Designing a minibinder against SixA

How can a small protein grip a surface where oily side chains lie among amides and charges? It must cover the first kind without leaving the others short of polar partners. That is the problem posed by a mostly helical site on SixA, a phosphohistidine phosphatase from Cyanobacteriota.

Target sequence: MKIYLIRHGIAQERVGGEDNPQRALTPKGIAKTNQVAQKFKAIETLCNLILFSPYVRAKQSAQILLDYNLAPTMEENTALLPNGDIQSWIHWLQNSDYTEEDNLILVGHQPDLANWAEILIWGGNNGKITLKKAGIIGINILDMGNPIGNSELFLLTSPKWLLTPIDS

Starting binder, 66 residues: QSFMERVEELGVALRRQARAAGYDNLTPIEAEAILIEVLAESLEARGLLTDEHRRQIAEWRRRNGQ

In silico complex, binder last:
């Protein structure tokens, strides 16, 4: 199973340092997320599902990905909230109908998604992975029954790298 | 499709998406300014930003008060 951990796009500034769940994507965030979604088609033709954090900026980012037909459907998942528990997501996955042959997109937050990537790869995290807004981490889940410390990193990229042409 | 035609087309789409996200007051000029920034950054990163693109952007900025 491949999973693509995608950080939400550029959102409105925090007011008074507060992380408001209702902070929307900026117009620039919308435009840049559309460009990233277009380029994602060259990475993976179709995933089976888009999971997204309940936060407005994550839902809006997931909707843009859905509008590019990167998956047939999208679903909210509270494990993708800030400070969300990876064990809750693993439990959800293991109780789902998804198999080793399926691919998922997970839209969430920094540092949570980067921490999940390290936990899946190494069984713990040291804050060594940086995920940019609208950036992507690709993970191979080799064992859905025991994914922690048993998964592989195959992609870490940002809009700057994605939007740079490899061919014209 | 020319660069400025693409800016205009994507600007219309951006205004629609931005309105759905609660940005009811995004003008056509503001949307085009955002798309010019995003597309020019992308073209420059690809090594595809031409002198024609730069001339068209400069003309657009003069016409619209930057």
């Amino acid at each position: 199973m491949k999973i693509y951990l995608i950080r939400h796009g550029i959102a409105q500034e925090r007011v008074g340092g507060e992380d408001n769940p209702q902070r929307a994507l900026t117009p620039k965030g919308i435009a840049k997320t559309n460009q990233v979604a277009q380029k994602f088609k060259a990475i993976e033709t179709l995933c089976n599902l888009i999971l997204f954090s309940p936060y407005v900026r994550a839902k809006q980012s997931a909707q843009i990905l859905l509008d590019y037909n990167l998956a047939p459907t999208m679903e909210e998942n509270t494990a993708l909230l800030p400070n969300g528990d990876i064990q809750s997501w693993i439990h959800w996955l293991q109780n789902s109908d998804y198999t080793e042959e399926d691919n998922l997109i997970l839209v969430g937050h920094q540092p949570d998604l980067a921490n999940w990537a390290e936990i899946l790869i190494w069984g713990g995290n040291n804050g060594k992975i940086t995920l940019k807004k609208a950036g992507i981490i690709g993970i191979n889940i080799l064992d859905m029954g025991n994914p922690i410390g048993n998964s592989e990193l195959f992609l870490l990229t940002s809009p700057k790298w994605l939007l740079t042409p490899i061919d014209s | 499709q020319s660069f400025m035609e693409r800016v205009e087309e994507l600007g219309v789409a951006l205004r629609r998406q931005a309105r759905a996200a609660g940005y009811d007051n995004l003008t056509p000029i503001e949307a085009e300014a955002i798309l010019i920034e995003v597309l020019a950054e992308s073209l420059e990163a690809r090594g595809l930003l031409t002198d024609e693109h730069r001339r068209q952007i400069a003309e657009w900025r003069r016409r619209n008060g930057q």

All structures and outcomes here are computed predictions, not experimental results. Each round edits the best design so far, called the template.

1. Suppose Q17N and A18M were present: would predicted binding be poorer? Yes, far poorer. In the binder's first helix, Gln17 hydrogen-bonds to target Asn34 and rests on target Ile30, which binder Ala18 only grazes. The variant has no reliable placement, so neither edit can be singled out, and both are dropped.

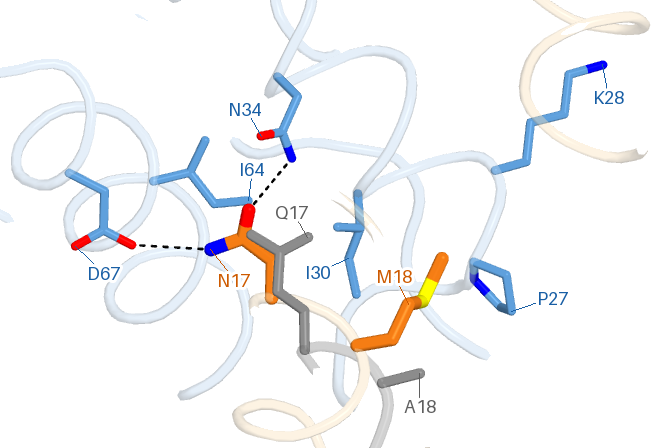
Q17N and A18M near target Ile30 and Asn34, with old side chains gray, new ones orange and target residues blue. The close-ups each come from a single predicted structure, whose polar contacts are dashed; a bond that most other predictions lack is treated as absent in the text.

2. Would the Q17W, Y23T variant be predicted to bind more weakly than the template, or more strongly? More weakly, most likely. The binder's loop residue Tyr23 hydrogen-bonds to target Gln12 and the Leu25 backbone, and lies against target Leu25, Thr26 and Pro27. Threonine probably lacks that reach, but Trp17 may share the blame, and the pose is uncertain.

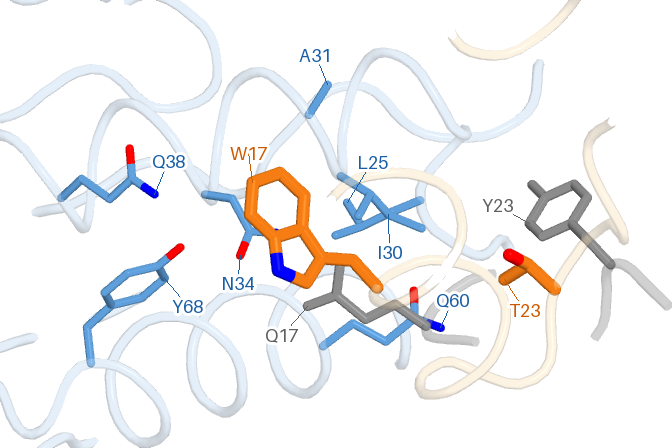
Y23T and Q17W with target Leu25, Ile30 and Asn34.

3. N25D with S42V: good idea or bad for binding? Good, as predicted affinity rises, and both edits enter the template. In the binder's second helix, Ser42 only brushes target Leu163, whereas Val42 settles against it. Binder position 25 has no lasting contact either way, so the nonpolar pairing is the likelier cause, though it is not tested alone.

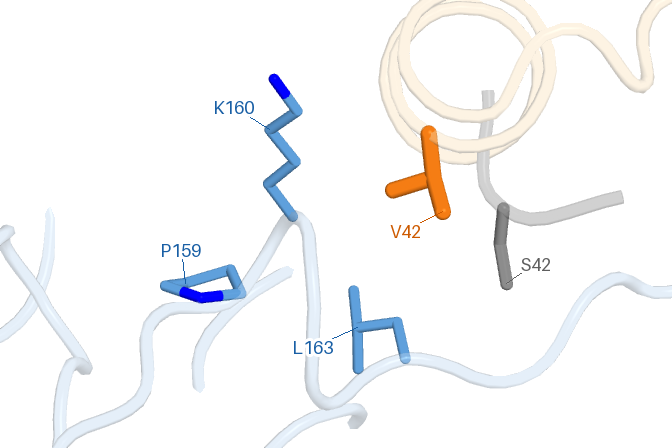
S42V with target Pro159, Lys160 and Leu163.

4. Relative to the template, would Q17R be expected to raise or lower binding? Lower it sharply, most likely. Binder Gln17 both touches and hydrogen-bonds to target Asn34, while the arginine variant finds no convincing pose. A long, charged side chain may not fit there.

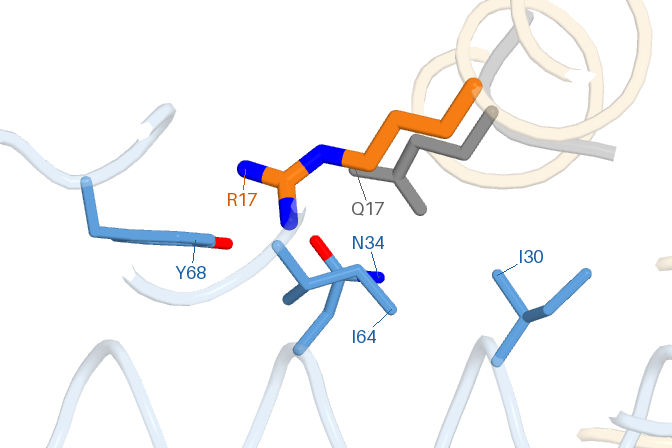
Q17R laid onto the earlier design's pose, with target Ile30, Asn34, Ile64 and Tyr68.

5. What do L10K and L39I do to affinity? They are predicted to lower it. Binder Leu10 skims target Gln35, and its replacement Lys10 hydrogen-bonds to target Gln38. Binder Leu39 leans on target Ile166, whereas Ile39 merely grazes target Gln35. The exposed hydrogen bond perhaps fails to repay the lost packing.

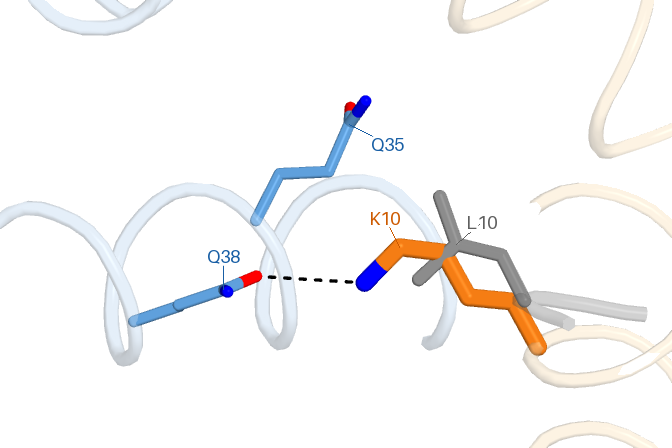
L10K with target Gln35 and Gln38.

6. Suppose Q1F, R6L and R46I were present: would modelled binding suffer? Yes, greatly. Binder Gln1 hardly reaches the target, but binder Arg6 and Arg46 lie against target Ile166 and Trp161, respectively. Arginine offers a long packing surface as well as charge, although without a trustworthy pose the cause stays open.

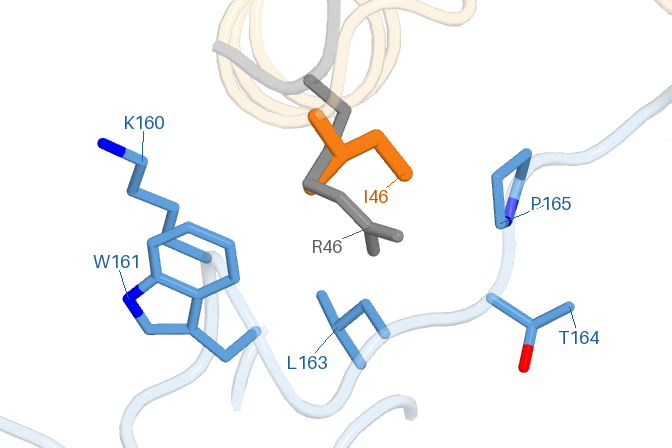
R46I laid onto the earlier design's pose, with target Lys160, Trp161 and Leu163.

7. Would the L14W, L48F variant be expected to bind more weakly or more strongly? Much more weakly, most likely. Binder Leu14 sits on target Ile30 and Ala31, and binder Leu48 on target Pro165. No dependable pose emerges with the aromatic rings, and either might be too bulky.

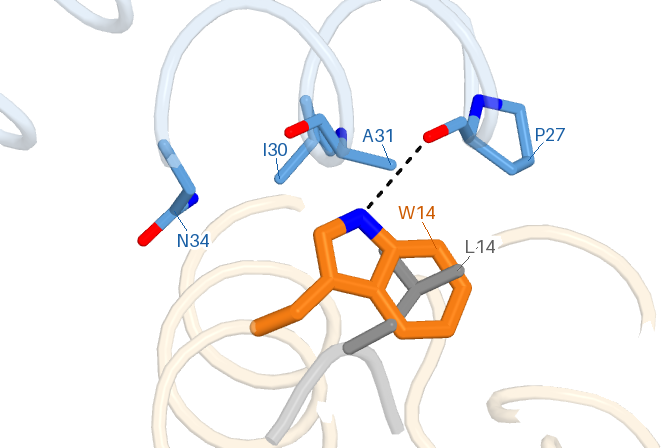
L14W with target Pro27, Ile30, Ala31 and Asn34.

8. How about L39A: good idea or bad? Bad, as predicted binding drops steeply and the pose becomes uncertain. Alanine removes the carbons with which binder Leu39 meets target Ile166, and they may also brace the binder's own fold.

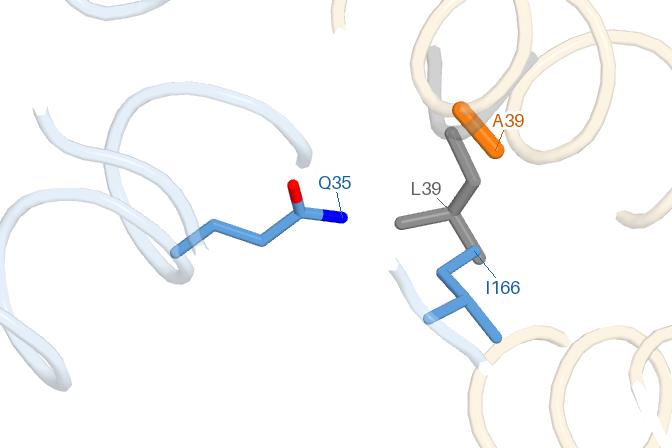
L39A with target Gln35 and Ile166.

9. Would Q17D, I34F and H53E be expected to raise or lower binding? Lower it greatly, with no settled pose. Aspartate's charged side chain cannot donate a hydrogen bond to target Asn34, as binder Gln17 can, and phenylalanine may crowd the spot where binder Ile34 meets target Pro27 and Lys28. Binder His53 just reaches target Asp167, which glutamate could repel. Any of these could contribute.

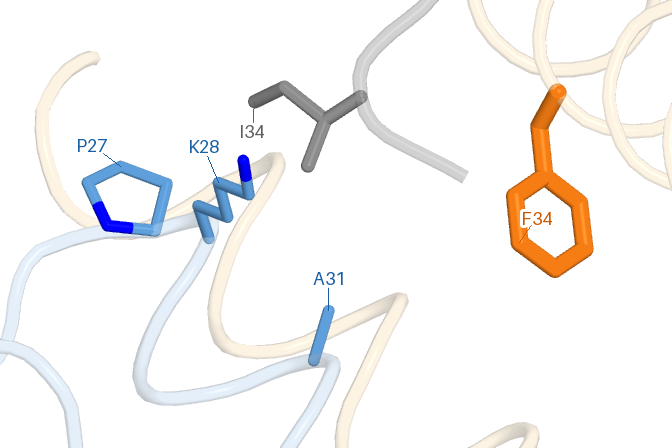
I34F laid onto the earlier design's pose, with target Pro27, Lys28 and Ala31.

10. What does Q17S do to affinity? It raises the computed affinity and joins the template. Binder Ser17 keeps the hydrogen bond to target Asn34, and the backbone of binder Ala13 now bonds to that residue too. Serine, the smallest side chain tried here, may let the helix draw closer.

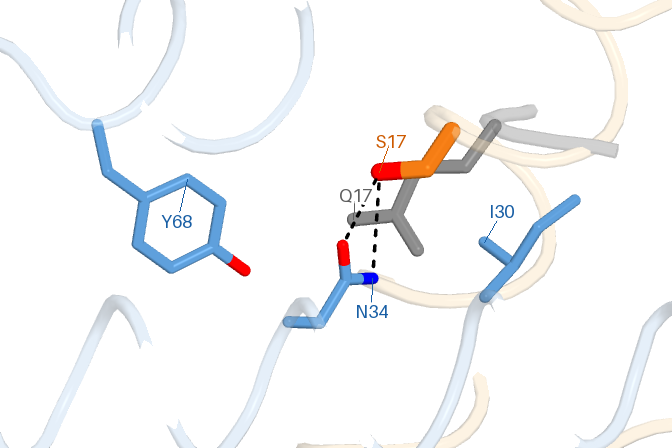
Q17S with target Ile30, Asn34 and Tyr68.

11. Suppose A20R were present: would this be a poorer binder? No, a better one is predicted, and the edit is kept. Binder Ala20 has no regular partner, while Arg20 reaches from the first helix to form a salt bridge with target Asp67, a plausible source of the gain.

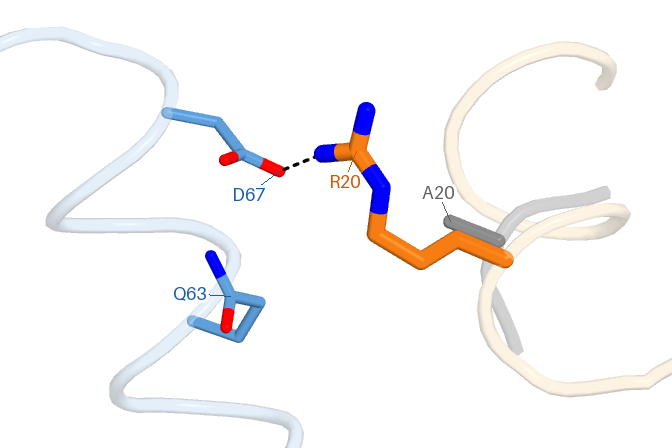
A20R with target Gln63 and Asp67.

12. Would the V42D variant be predicted to bind more weakly than the template, or more strongly? More weakly, most likely. Binder Asp42 forms a salt bridge with target Lys32 but gives up valine's packing against target Leu163 and Thr164. Binder Glu41 loses its own bridge to that lysine, so the edit seems to sacrifice packing merely to exchange ion pairs.

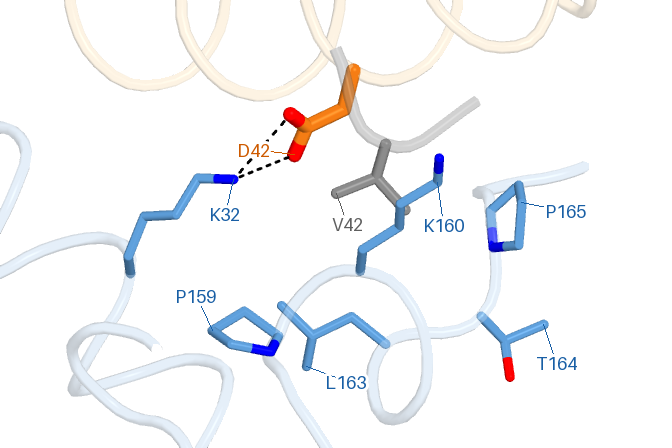
V42D with target Lys32, Leu163 and Thr164.

13. A33R, V42D and R46E together: good idea or bad? Good, as modelled affinity rises, and all three enter the template. Binder Asp42 again takes target Lys32 from binder Glu41, but now keeps contact with target Leu163. Binder Arg46 meets target Lys160, Trp161 and Thr164, whereas Glu46 lies against target Pro159, Lys160 and Leu163. Binder Leu43 and Leu48 gain packing nearby, and binder position 33 has no stable contact before or after. The acids may suit this lysine-bearing patch, but since V42D alone is unfavorable, the gain appears to need one or both companions.

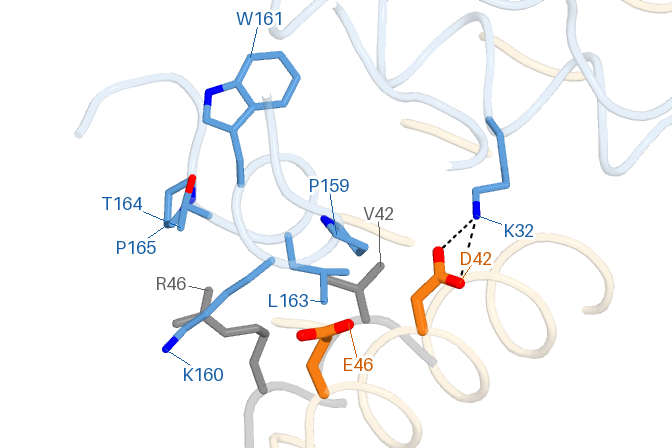
R46E and V42D with target Lys32, Pro159, Lys160 and Leu163.

14. Relative to the template, would L10V with Y23H be expected to raise or lower binding? Lower it a great deal, most likely. Binder Val10 only skims target Gln35, where leucine nestles. Binder His23 keeps tyrosine's contacts with the target's Leu25 backbone and Pro27, but loses target Ile30. Both shorter side chains probably leave the interface looser.

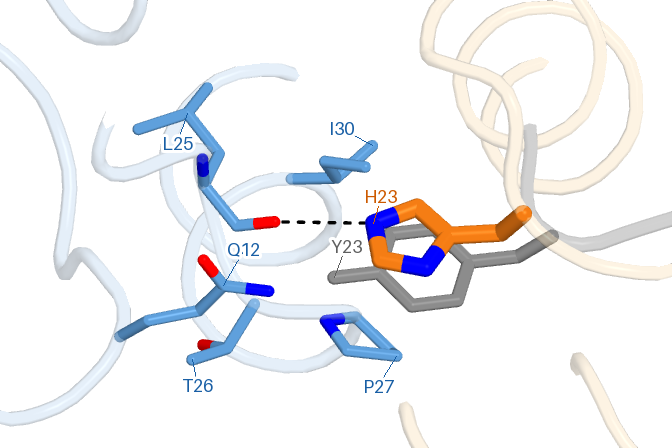
Y23H with target Leu25, Pro27 and Ile30.

15. What does E37D do to affinity? Nothing meaningful is predicted, so the template stands. Binder Glu37 lies along target Lys28 and forms a salt bridge with it, while the shorter Asp37 loses touch. That ion pair may be worth little because water competes for both charges.

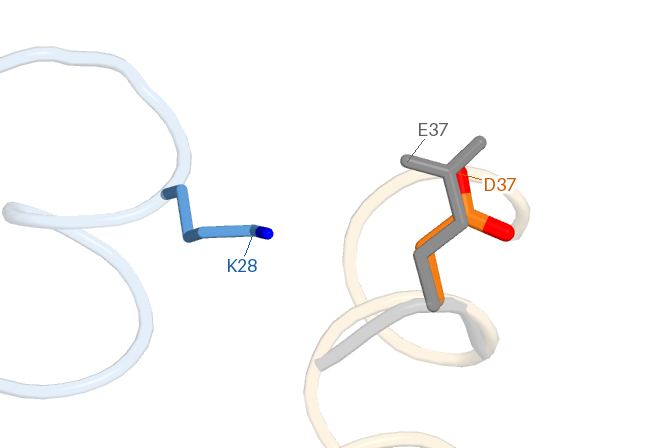
E37D with target Lys28.

16. Suppose R20S were present: would predicted binding be poorer? No, it is expected to be about as good, and the template keeps Arg20. Serine loses arginine's packing against target Gln63 and its bridge to target Asp67. The contacts do not explain why arginine helps in round 11 yet is dispensable here.

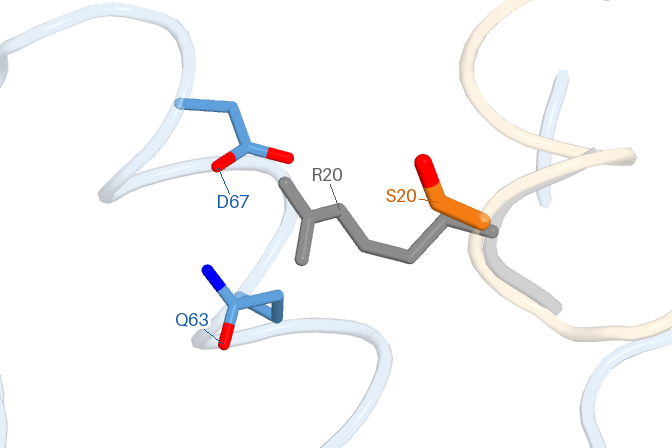
R20S with target Gln63 and Asp67.

17. Would the Y23N, I34A variant be expected to bind more weakly or more strongly? Far more weakly, most likely. Binder Asn23 loses tyrosine's hold on target Leu25 and Pro27 and scarcely reaches target Ile30. Binder Ala34 keeps target Pro27 but loses target Lys28. Thinner coverage of this patch is the probable cause, though neither edit is isolated.

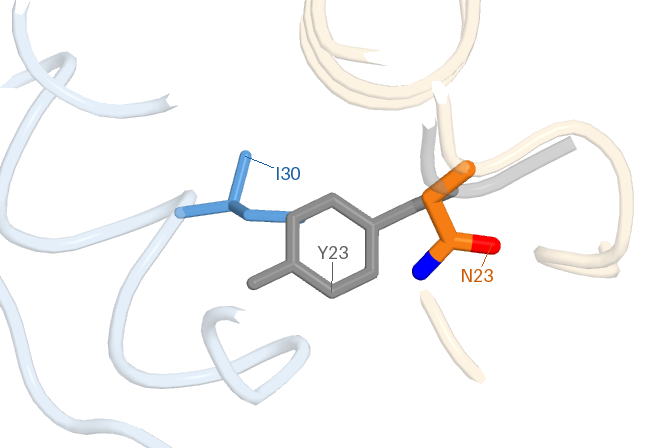
Y23N with target Ile30, the old binder laid onto the new pose.

The best design comes from round 13 and is predicted to bind far better than the start. It carries Q17S, A20R, N25D, A33R, S42D (by way of valine) and R46E.

Final sequence: QSFMERVEELGVALRRSARRAGYDDLTPIEAERILIEVLAEDLEAEGLLTDEHRRQIAEWRRRNGQ

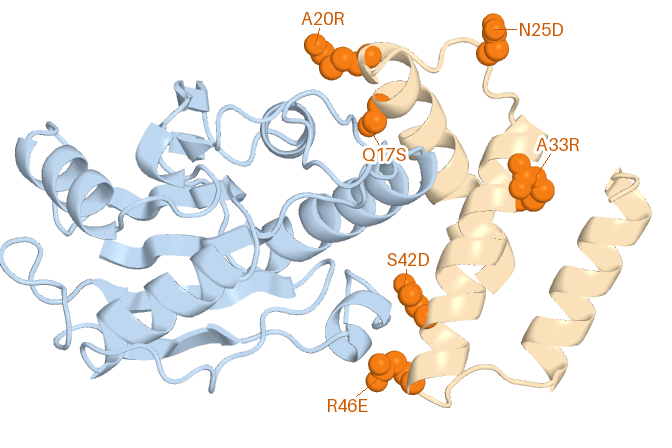
The final complex, with the target pale blue, the binder pale orange and side chains that differ from the start as orange spheres.

What does this target want? The predictions favor close coverage of its Pro27, Lys28, Ile30 and Ala31 by the binder's aliphatic Leu14 and Ile34 and by Tyr23, which also hydrogen-bonds to the target backbone. They favor a small hydroxyl side chain at binder position 17, facing target Asn34, and leucines at binder positions 10 and 39. Acids at binder positions 42 and 46, near target Lys32 and Lys160, are favored as a set with Arg33, while the salt bridges from binder Arg20 and Glu37 each appear optional in the final design.

The clearest things to avoid in the binder are arginine at 17, alanine at 39 and aspartate at 42 on its own. Enlarging Leu14, shrinking Tyr23 or resizing Ile34 also looks risky, though that evidence comes only from combined edits.